Side-chain swaps in an antibody Fv modelled against a RelE-family toxin

The starting design is an antibody Fv whose heavy and light chains sit against a largely helical surface of a RelE-family toxin from Flavobacteriales. All structures and changes in binding described here are computed, and none is measured.

Target sequence, possibly a single domain: MWKLEWTPEAEMQYYDILSYWTNHNKSNSYSMKIMNEVEKSEDLLIYNPFIGQEHYLSTPYFKIRSLLVLKNFSIIYRITEKIEILSFWDNRNDPTKLERLTL

Starting design: VH: QVQLQQSGPDVVRPGVSVKISCKGSGYTFTNYHMHWVKQSHAKSLEWIGVISPKYDIIKYNQKFKGKAAITVDKSSSTAYLELARLTSEDSAIYYCASGKTAGDMEYWGQGTSVTVSS VL: DIVLTQSPATLSVTPGDSVSLSCRASQTVDDNLHWYQQKSHESPRLLIKYATTRVSGIPSRFSGSGSGTDFTLSINSVETEDFGMYFCQQSDDFPYTFGAGTKLELK

Structure prediction before any mutation:
Amino acid sequence: MWKLEWTPEAEMQYYDILSYWTNHNKSNSYSMKIMNEVEKSEDLLIYNPFIGQEHYLSTPYFKIRSLLVLKNFSIIYRITEKIEILSFWDNRNDPTKLERLTL
Amino acid sequence: QVQLQQSGPDVVRPGVSVKISCKGSGYTFTNYHMHWVKQSHAKSLEWIGVISPKYDIIKYNQKFKGKAAITVDKSSSTAYLELARLTSEDSAIYYCASGKTAGDMEYWGQGTSVTVSS
Amino acid sequence: DIVLTQSPATLSVTPGDSVSLSCRASQTVDDNLHWYQQKSHESPRLLIKYATTRVSGIPSRFSGSGSGTDFTLSINSVETEDFGMYFCQQSDDFPYTFGAGTKLELK
């Protein structure tokens, strides 16, 4: 079983998404659904971290993978001696904001 | 070892409130979701609600809104279920249950029997 | 609310028999279905999460299958410690709900 860790930025992004949808919907039902799917995805990654697709921001020196969550979100991560979650991303956001991960 | 230790049984009169505690140990309390489940005389299980301490999220079964209040004390790793204005229909065993994912309930307390009698 | 219908209500078997317990949801719950065992005077015990994933420490004779609306818990070669109640629970939509249970008992 692989170790899995979230960066502080990824964890903040995740919390912000949960808070946004709770406030937007006046209900935490969708946020709880997001949470369930993220937790299921973490379990899949711990078992096999190579199930995600190589992300277009990958370079020869910095490989990034992406795993889709509920069609509209992605877990952006890399594999070293552990699985490191770099971002929890709303796929409808401006993709140029995600490019910071490679700078 | 994960353990959920609940407070002892309560026998109370109708109209009184009761507060059940559930102390978690052997895991990082805030990384797990805490559910409360009622088991009535027919062995049926009813989900009361869930609290996610890390994200300050709480969700109730609408059937129990106004009846049940779920709280946590993070410093003591303890969850609480308060049941208000008890009637004989509230007599049941109440379980706390903890899970890493918000959907499943992997670890269960021993249950707390609440008996409402006149 | 999503209704989970378990069948049969009671299943009488001899140790060594293989059995299947059914859980049907009133609408799709995808794979968000979980199976619990409850023995007399004990708390429920999670066996299978998300339709097919056996929880650590659960014997391999237990397996889960299905998705959507129709789910099955299979017990290959029932042992005497397996007798008790079995419940399914969905986590697809609020409120979370349980089935009424299947009692597995000695024939």
């Amino acid at each position: 079983m692989w170790k899995l860790e979230w960066t502080p930025e990824a964890e903040m992004q995740y919390y912000d998404i949960l808070s946004y949808w709770t406030n937007h919907n006046k209900s935490n039902s969708y946020s709880m659904k997001i949470m369930n799917e993220v937790e299921k995805s973490e379990d899949l990654l711990i078992y096999n971290p190579f199930i995600g697709q190589e992300h277009y921001l990958s370079t020869p020196y910095f490989k990034i993978r992406s795993l889709l969550v509920l069609k509209n979100f992605s877990i952006i991560y890399r594999i070293t001696e552990k699985i490191e979650i770099l971002s929890f991303w709303d796929n409808r956001n401006d993709p140029t904001k995600l490019e910071r991960l490679t700078l | 070892q994960v353990q959920l230790q609940q407070s002892g049984p309560d026998v109370v009169r109708p109209g009184v409130s009761v507060k059940i505690s559930c102390k978690g140990s052997g895991y990082t309390f805030t990384n797990y979701h805490m559910h409360w489940v009622k088991q009535s005389h027919a062995k049926s299980l009813e989900w009361i609600g869930v609290i996610s301490p890390k994200y300050d999220i709480i969700k109730y079964n609408q059937k129990f809104k106004g009846k049940a209040a779920i709280t946590v004390d993070k410093s003591s790793s303890t969850a609480y279920l308060e049941l208000a204005r008890l009637t004989s229909e509230d007599s049941a065993i109440y379980y706390c249950a903890s899970g890493k994912t918000a959907g499943d309930m992997e670890y269960w307390g021993q249950g707390t029997s609440v008996t409402v009698s006149s | 609310d999503i209704v989970l219908t378990q069948s049969p209500a009671t299943l009488s078997v001899t140790p060594g028999d293989s059995v299947s317990l059914s859980c049907r949801a009133s609408q799709t719950v995808d794979d968000n279905l979980h199976w619990y065992q409850q023995k007399s005077h004990e708390s429920p015990r999670l066996l299978i999460k998300y339709a097919t994933t056996r929880v650590s420490g659960i014997p391999s004779r237990f397996s889960g299958s299905g998705s959507g609306t129709d789910f099955t818990l299979s017990i290959n070669s029932v042992e005497t410690e397996d007798f008790g109640m079995y419940f399914c629970q969905q986590s697809d939509d609020f409120p979370y709900t349980f089935g009424a249970g299947t009692k597995l008992e000695l024939k």

Residues are numbered sequentially along each chain, not by an antibody convention. Heavy CDR-H2 covers a hydrophobic stretch formed by target Tyr14, Tyr15, Leu18, Met32 and Met35. Heavy His33 and CDR-H3 meet target Glu39, while the light chain gathers around target Lys40 and reaches Ser29, Met32 and Asn36. Each round alters the template, meaning the best design so far, and is compared with it.

Round 1. Heavy Gly103Phe replaces a CDR-H3 glycine whose backbone hydrogen-bonds to target Asn36. Relative to the template, the swap is predicted to disfavor complex formation. The variant cannot be placed reliably on the target. A phenyl ring probably crowds a spot where the backbone itself approaches the helix, and Gly103 stays.

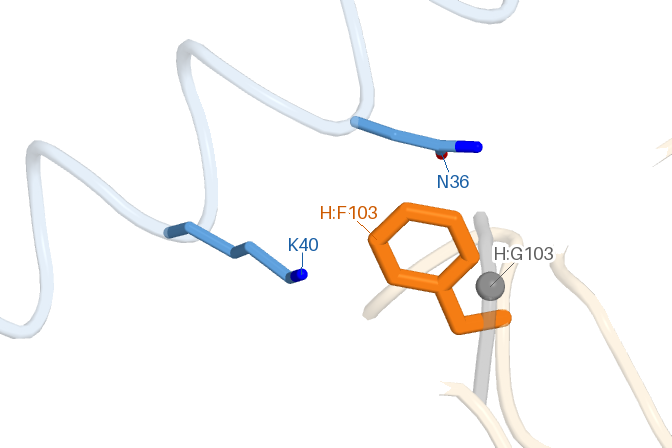
Heavy Gly103Phe near target Asn36 and Lys40, with the old side chain gray, the new one orange and target residues blue. Here and below, any dashes link polar atoms that lie close in one sampled model; the text follows the consensus of the predictions, so the two can differ.

Round 2. Heavy Lys100Asn changes a CDR-H3 residue that only grazes target Glu39. The variant's predicted binding is judged worse, and the swap is dropped. No dependable binding arrangement emerges. So slight a contact explains little, though the positive charge may complement target Glu39 and Asp43 from a distance.

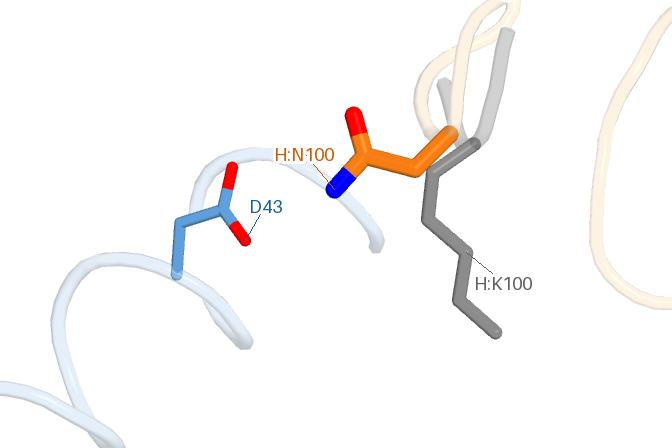
Heavy Lys100Asn with target Asp43.

Round 3. Heavy Ile57Leu alters a CDR-H2 side chain resting against target Asn28 and Met32. Modelled binding after the swap is on par with that of the template, which keeps Ile57. Leucine lies against target Met32 and Met35, apparently trading one patch of contact for a comparable one.

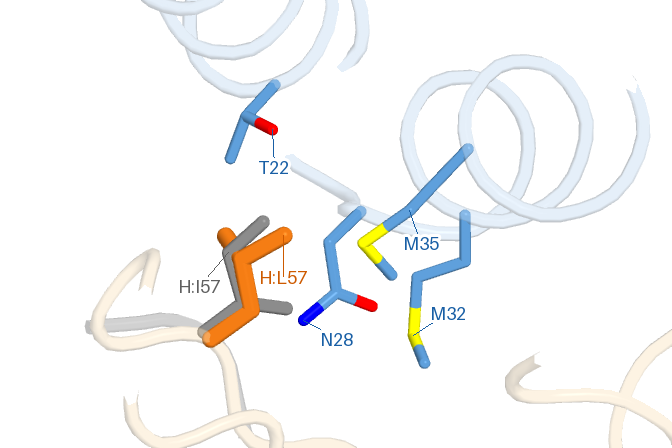
Heavy Ile57Leu with target Thr22, Asn28, Met32 and Met35.

Round 4. Light Phe94Thr replaces a CDR-L3 ring that leans on target Ser29 and Met32. The swap is predicted to favor complex formation and enters the template. Threonine still touches target Met32, and heavy Ile57 now also reaches target Met35. The smaller side chain may let the neighboring heavy loop settle closer.

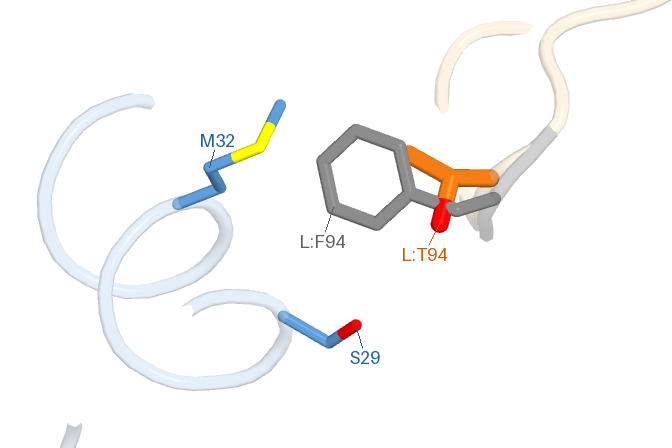
Light Phe94Thr with target Ser29 and Met32.

Round 5. Heavy Lys54Tyr replaces a CDR-H2 lysine that forms a salt bridge with target Glu11. Computed binding is judged worse, so Lys54 remains. The tyrosine hydrogen-bonds to target Glu11 and Tyr15 and rests on the latter, and heavy Tyr55 gains a bond to target Glu39. However, heavy Ile57 loses touch with target Asn28 and Met35. The new contacts seem not to repay the lost charge pair and packing.

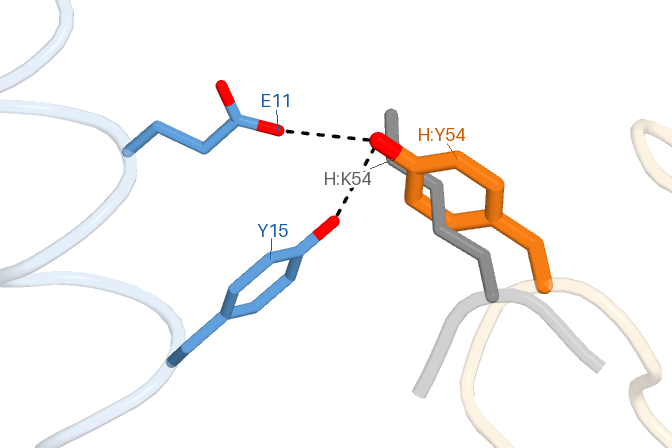
Heavy Lys54Tyr with target Glu11 and Tyr15.

Round 6. Light Asp31Ser and Asn32Glu together change CDR-L1 residues that hold target Lys40, by a salt bridge and a hydrogen bond respectively. Predicted binding is far worse than that of the template, and both are discarded. The model finds no convincing placement. Serine may be too short to reach the lysine, or glutamate may be repelled by nearby target Glu37, but the effects cannot be separated.

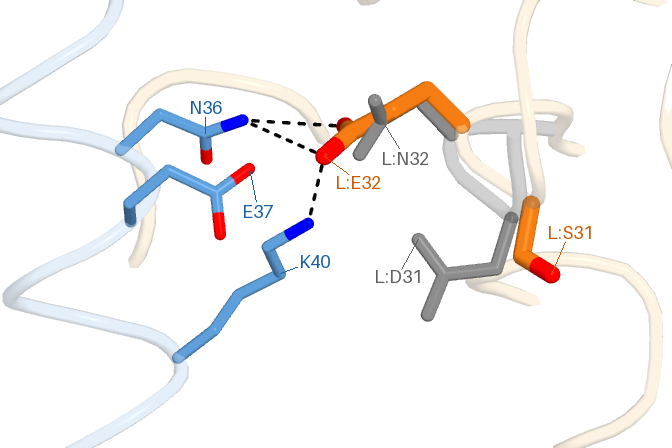
Light Asp31Ser and Asn32Glu with target Asn36, Glu37 and Lys40.

Round 7. Heavy Ile58Val shortens a CDR-H2 residue whose backbone hydrogen-bonds to target Asn28. In the prediction, complex formation seems essentially unaffected, and Ile58 is retained. Valine makes the same bond, as is plausible for a contact that does not involve the side chain.

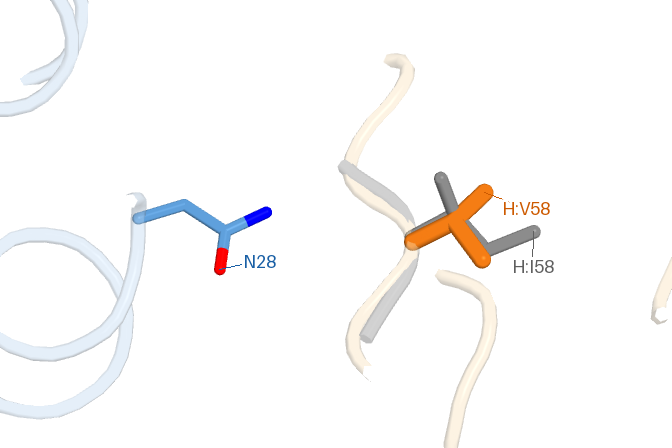
Heavy Ile58Val with target Asn28.

Round 8. Heavy Ile57Leu is paired with light Asp31Asn. The isoleucine touches target Asn28, Met32 and Met35, and the aspartate forms a salt bridge with target Lys40. The variant's predicted binding is judged better, and both swaps join the template. Heavy Leu57 contacts only target Met32, while light Asn31 hydrogen-bonds to target Lys40. Heavy Tyr55 gains hydrogen bonds to target Tyr14 and Glu39, whereas heavy Lys54 loses its salt bridge and heavy Ala102 a backbone bond to target Asn36. The interface appears to shift as a whole. Leucine alone was neutral on an earlier template, but neither swap is isolated on this one.

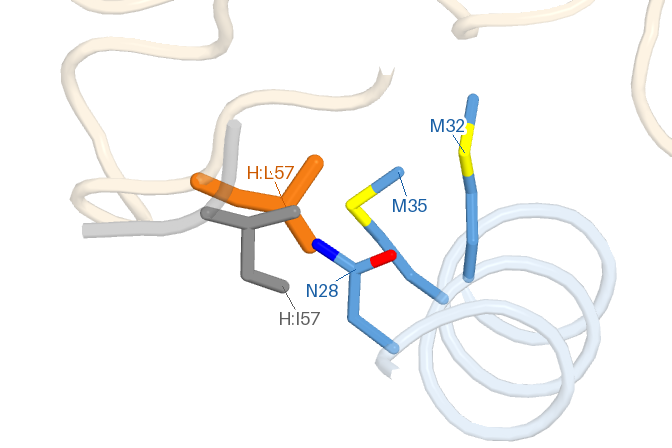
Heavy Ile57Leu with target Asn28, Met32 and Met35.

Round 9. Heavy Tyr55Ser is combined with light Asn32Thr. The CDR-H2 tyrosine nestles among target Tyr14, Tyr15, Leu18 and Met35 and hydrogen-bonds to Tyr14 and Glu39, while the asparagine bonds to target Lys40. Modelled binding falls far below that of the template, and neither swap is kept. The complex has no trustworthy geometry. Serine would leave the hydrophobic site largely empty, although the threonine may share responsibility.

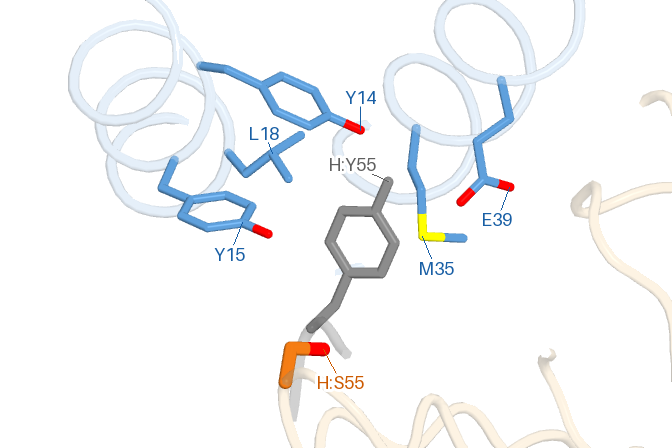
Heavy Tyr55Ser, laid onto the earlier design's pose, with target Tyr14, Tyr15, Leu18, Met35 and Glu39.

Round 10. Heavy Gly103Phe is applied to the present template, in which the glycine has no persistent contact with the target. The swap is predicted to disfavor complex formation strongly and is set aside. Again the Fv cannot be placed with confidence. With no steady bond to lose, the likelier cause is the ring's bulk or the loss of glycine's backbone freedom.

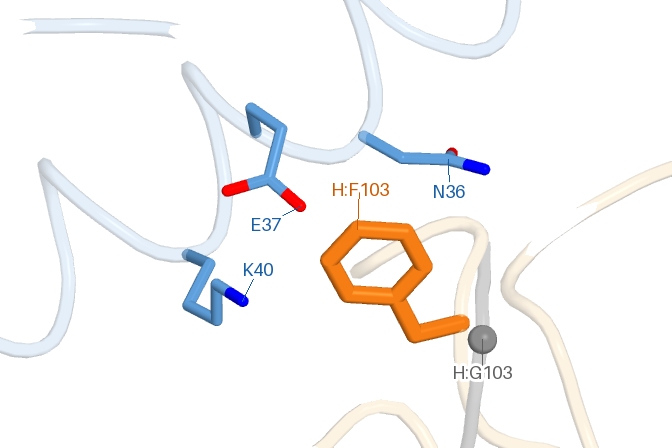
Heavy Gly103Phe with target Asn36, Glu37 and Lys40.

Round 11. Heavy Ala102Gly removes a methyl group from a CDR-H3 residue whose backbone hydrogen-bonds to target Glu39. Computed binding is judged better, and the variant becomes the template. Glycine keeps the same bond, so the contacts do not explain the gain. The loop may simply fit the helix with less strain.

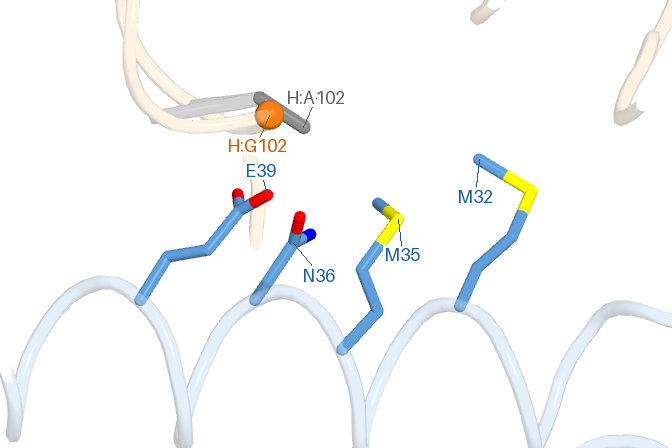
Heavy Ala102Gly with target Met32, Met35, Asn36 and Glu39.

Round 12. Heavy Tyr55Asp replaces the ring that lies among target Tyr14, Tyr15, Leu18 and Met35 and bonds to Tyr14 and Glu39. Predicted binding is far worse than that of the template, so Tyr55 stays. No reliable complex is obtained. Aspartate would put a short, charged group into a hydrophobic site beside a target glutamate, probably costing packing and adding repulsion.

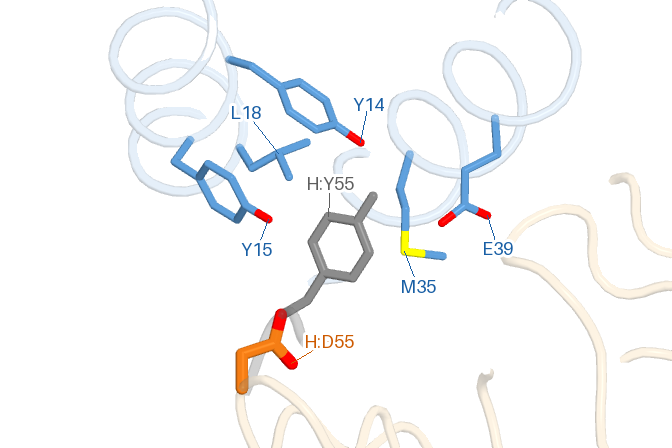
Heavy Tyr55Asp, laid onto the earlier design's pose, with target Tyr14, Tyr15, Leu18, Met35 and Glu39.

Round 13. Heavy Tyr55Phe removes only the hydroxyl from the same residue, which bonds to target Tyr14 and Glu39. The swap is expected to disfavor complex formation and is not adopted. Phenylalanine preserves the ring's packing but not those hydrogen bonds, and light Thr94 loses a bond it makes to target Ser29 in the template. Compared with aspartate, this suggests that the ring secures the placement and the hydroxyl adds to it.

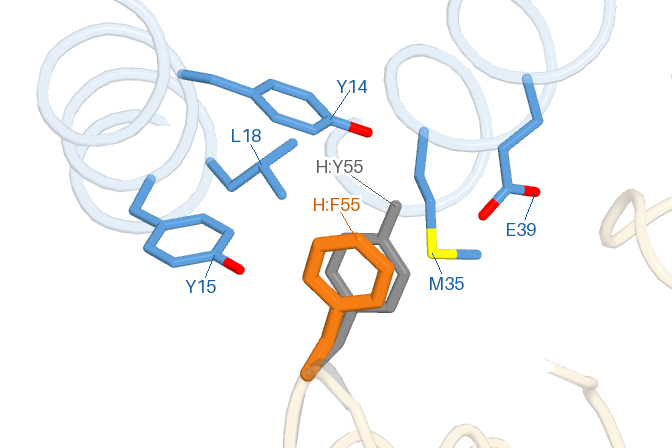
Heavy Tyr55Phe with target Tyr14, Tyr15, Leu18, Met35 and Glu39.

Round 14. Light Tyr50Phe alters a CDR-L2 ring lying against target Lys40. The variant's modelled binding is judged worse, and Tyr50 is kept. Phenylalanine maintains that contact, and heavy Thr101 gains contacts with target Lys40 and Asp43, including a hydrogen bond to the latter. Meanwhile the bonds from heavy Tyr55 to target Glu39 and from light Thr94 to target Ser29 disappear, hinting at a less favorable seating of the Fv.

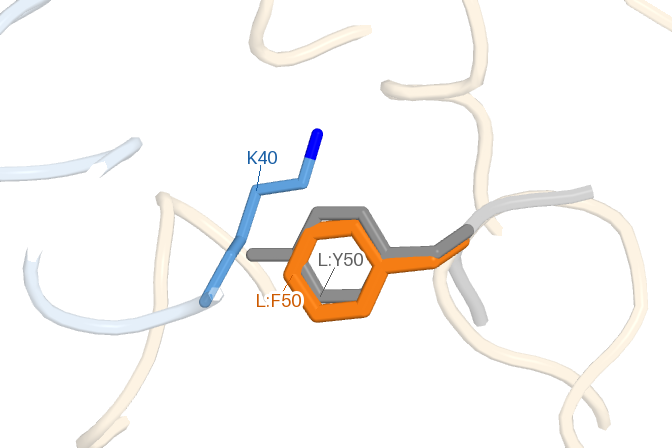
Light Tyr50Phe with target Lys40.

Round 15. Light Tyr50Val puts a small branched side chain in place of the same ring against target Lys40. Predicted binding is on par with that of the template, which is left unchanged. Valine still touches the lysine. Salt bridges form from heavy Lys54 to target Glu11 and from light Lys49 to target Asp43, and heavy Leu57 reaches target Asn28. These may offset the loss of heavy Tyr55's hydrogen bonds and of heavy Thr101's contact with target Glu39. Valine also lacks a hydroxyl, so that absence alone cannot explain the phenylalanine result.

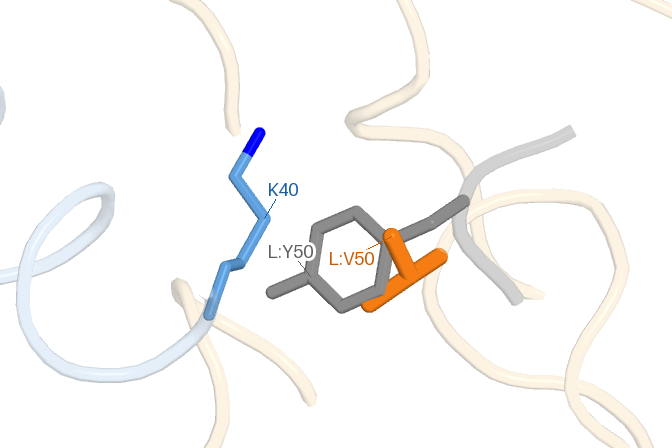
Light Tyr50Val with target Lys40.

Round 16. Light Asp92Tyr replaces a CDR-L3 aspartate in marginal contact with target Lys33. The swap is predicted to disfavor complex formation strongly and is dropped. The variant's position on the target is uncertain. The faint contact does not account for this, though lost charge attraction or added bulk might.

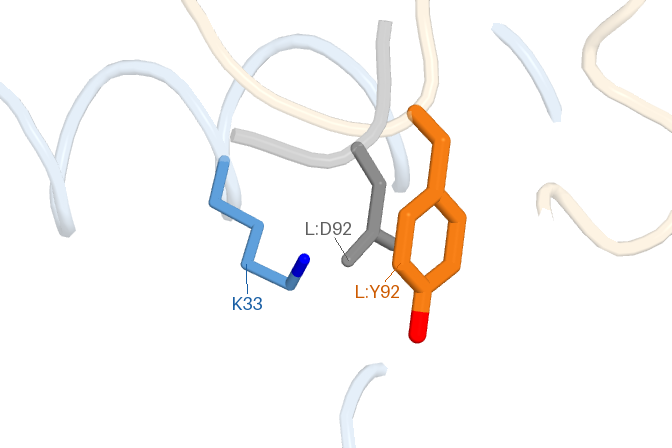
Light Asp92Tyr with target Lys33.

Round 17. Heavy Val50Ala trims a CDR-H2 residue that just brushes target Met32. Computed binding is judged far worse, and Val50 remains. Alanine makes no lasting target contact. Heavy Leu57 moves from target Met32 to Met35, which heavy Ser52 also touches, and heavy Tyr55 loses its hydrogen bonds. Valine probably supports the loop in the shape that presents these residues.

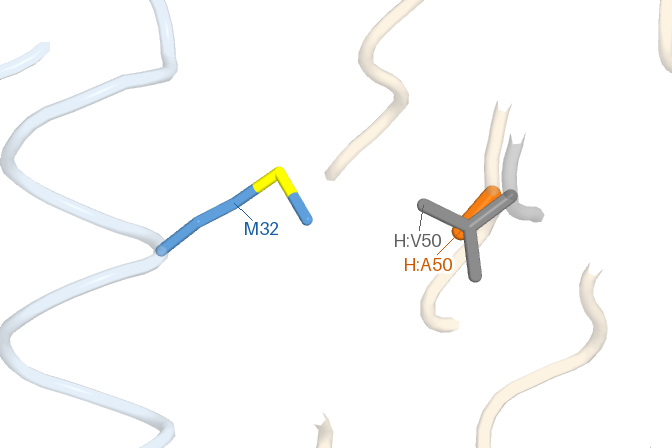
Heavy Val50Ala with target Met32.

The best design overall is the template from round 11, carrying heavy Ile57Leu and Ala102Gly with light Asp31Asn and Phe94Thr. It is predicted to bind far better than the starting design, and its interface is modelled with confidence.

Final design: VH: QVQLQQSGPDVVRPGVSVKISCKGSGYTFTNYHMHWVKQSHAKSLEWIGVISPKYDLIKYNQKFKGKAAITVDKSSSTAYLELARLTSEDSAIYYCASGKTGGDMEYWGQGTSVTVSS VL: DIVLTQSPATLSVTPGDSVSLSCRASQTVDNNLHWYQQKSHESPRLLIKYATTRVSGIPSRFSGSGSGTDFTLSINSVETEDFGMYFCQQSDDTPYTFGAGTKLELK

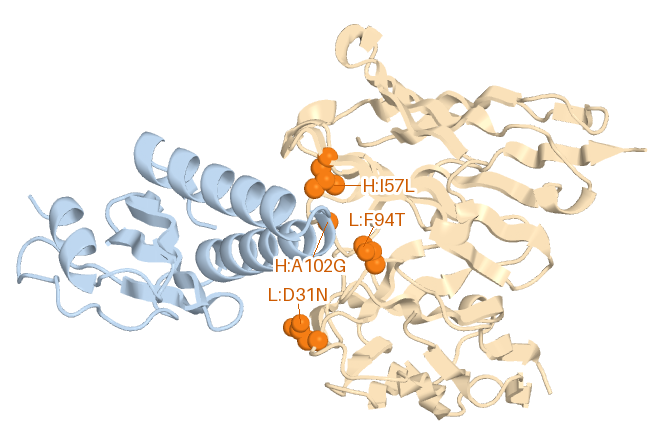
The whole final complex, with the target pale blue, the binder pale orange and side chains that differ from the start as orange spheres.

The predictions favor a tyrosine at heavy 55, with its ring among target Tyr14, Tyr15, Leu18 and Met35 and its hydroxyl available to Tyr14 and Glu39. Target Glu39 is also held by heavy His33, Thr101 and the backbone of Gly102, and glycine is preferred at both heavy 102 and 103. Around target Met32, the models favor moderate bulk: an aliphatic residue at heavy 57, valine at heavy 50 and threonine at light 94, which shares target Ser29 with heavy Lys59. Target Lys40 is well served by asparagines at light 31 and 32 and by tyrosine or valine at light 50. Light Tyr96 bonds to target Asn36, and heavy 58 bonds to target Asn28 through its backbone, accepting isoleucine or valine.

The predictions argue against phenylalanine at heavy 103 or light 50, loss of the ring or hydroxyl at heavy 55, tyrosine at heavy 54, and the serine and glutamate pair at light 31 and 32. They also favor keeping heavy Val50, heavy Lys100 and light Asp92, which make little direct contact yet whose tested replacements all weaken modelled binding.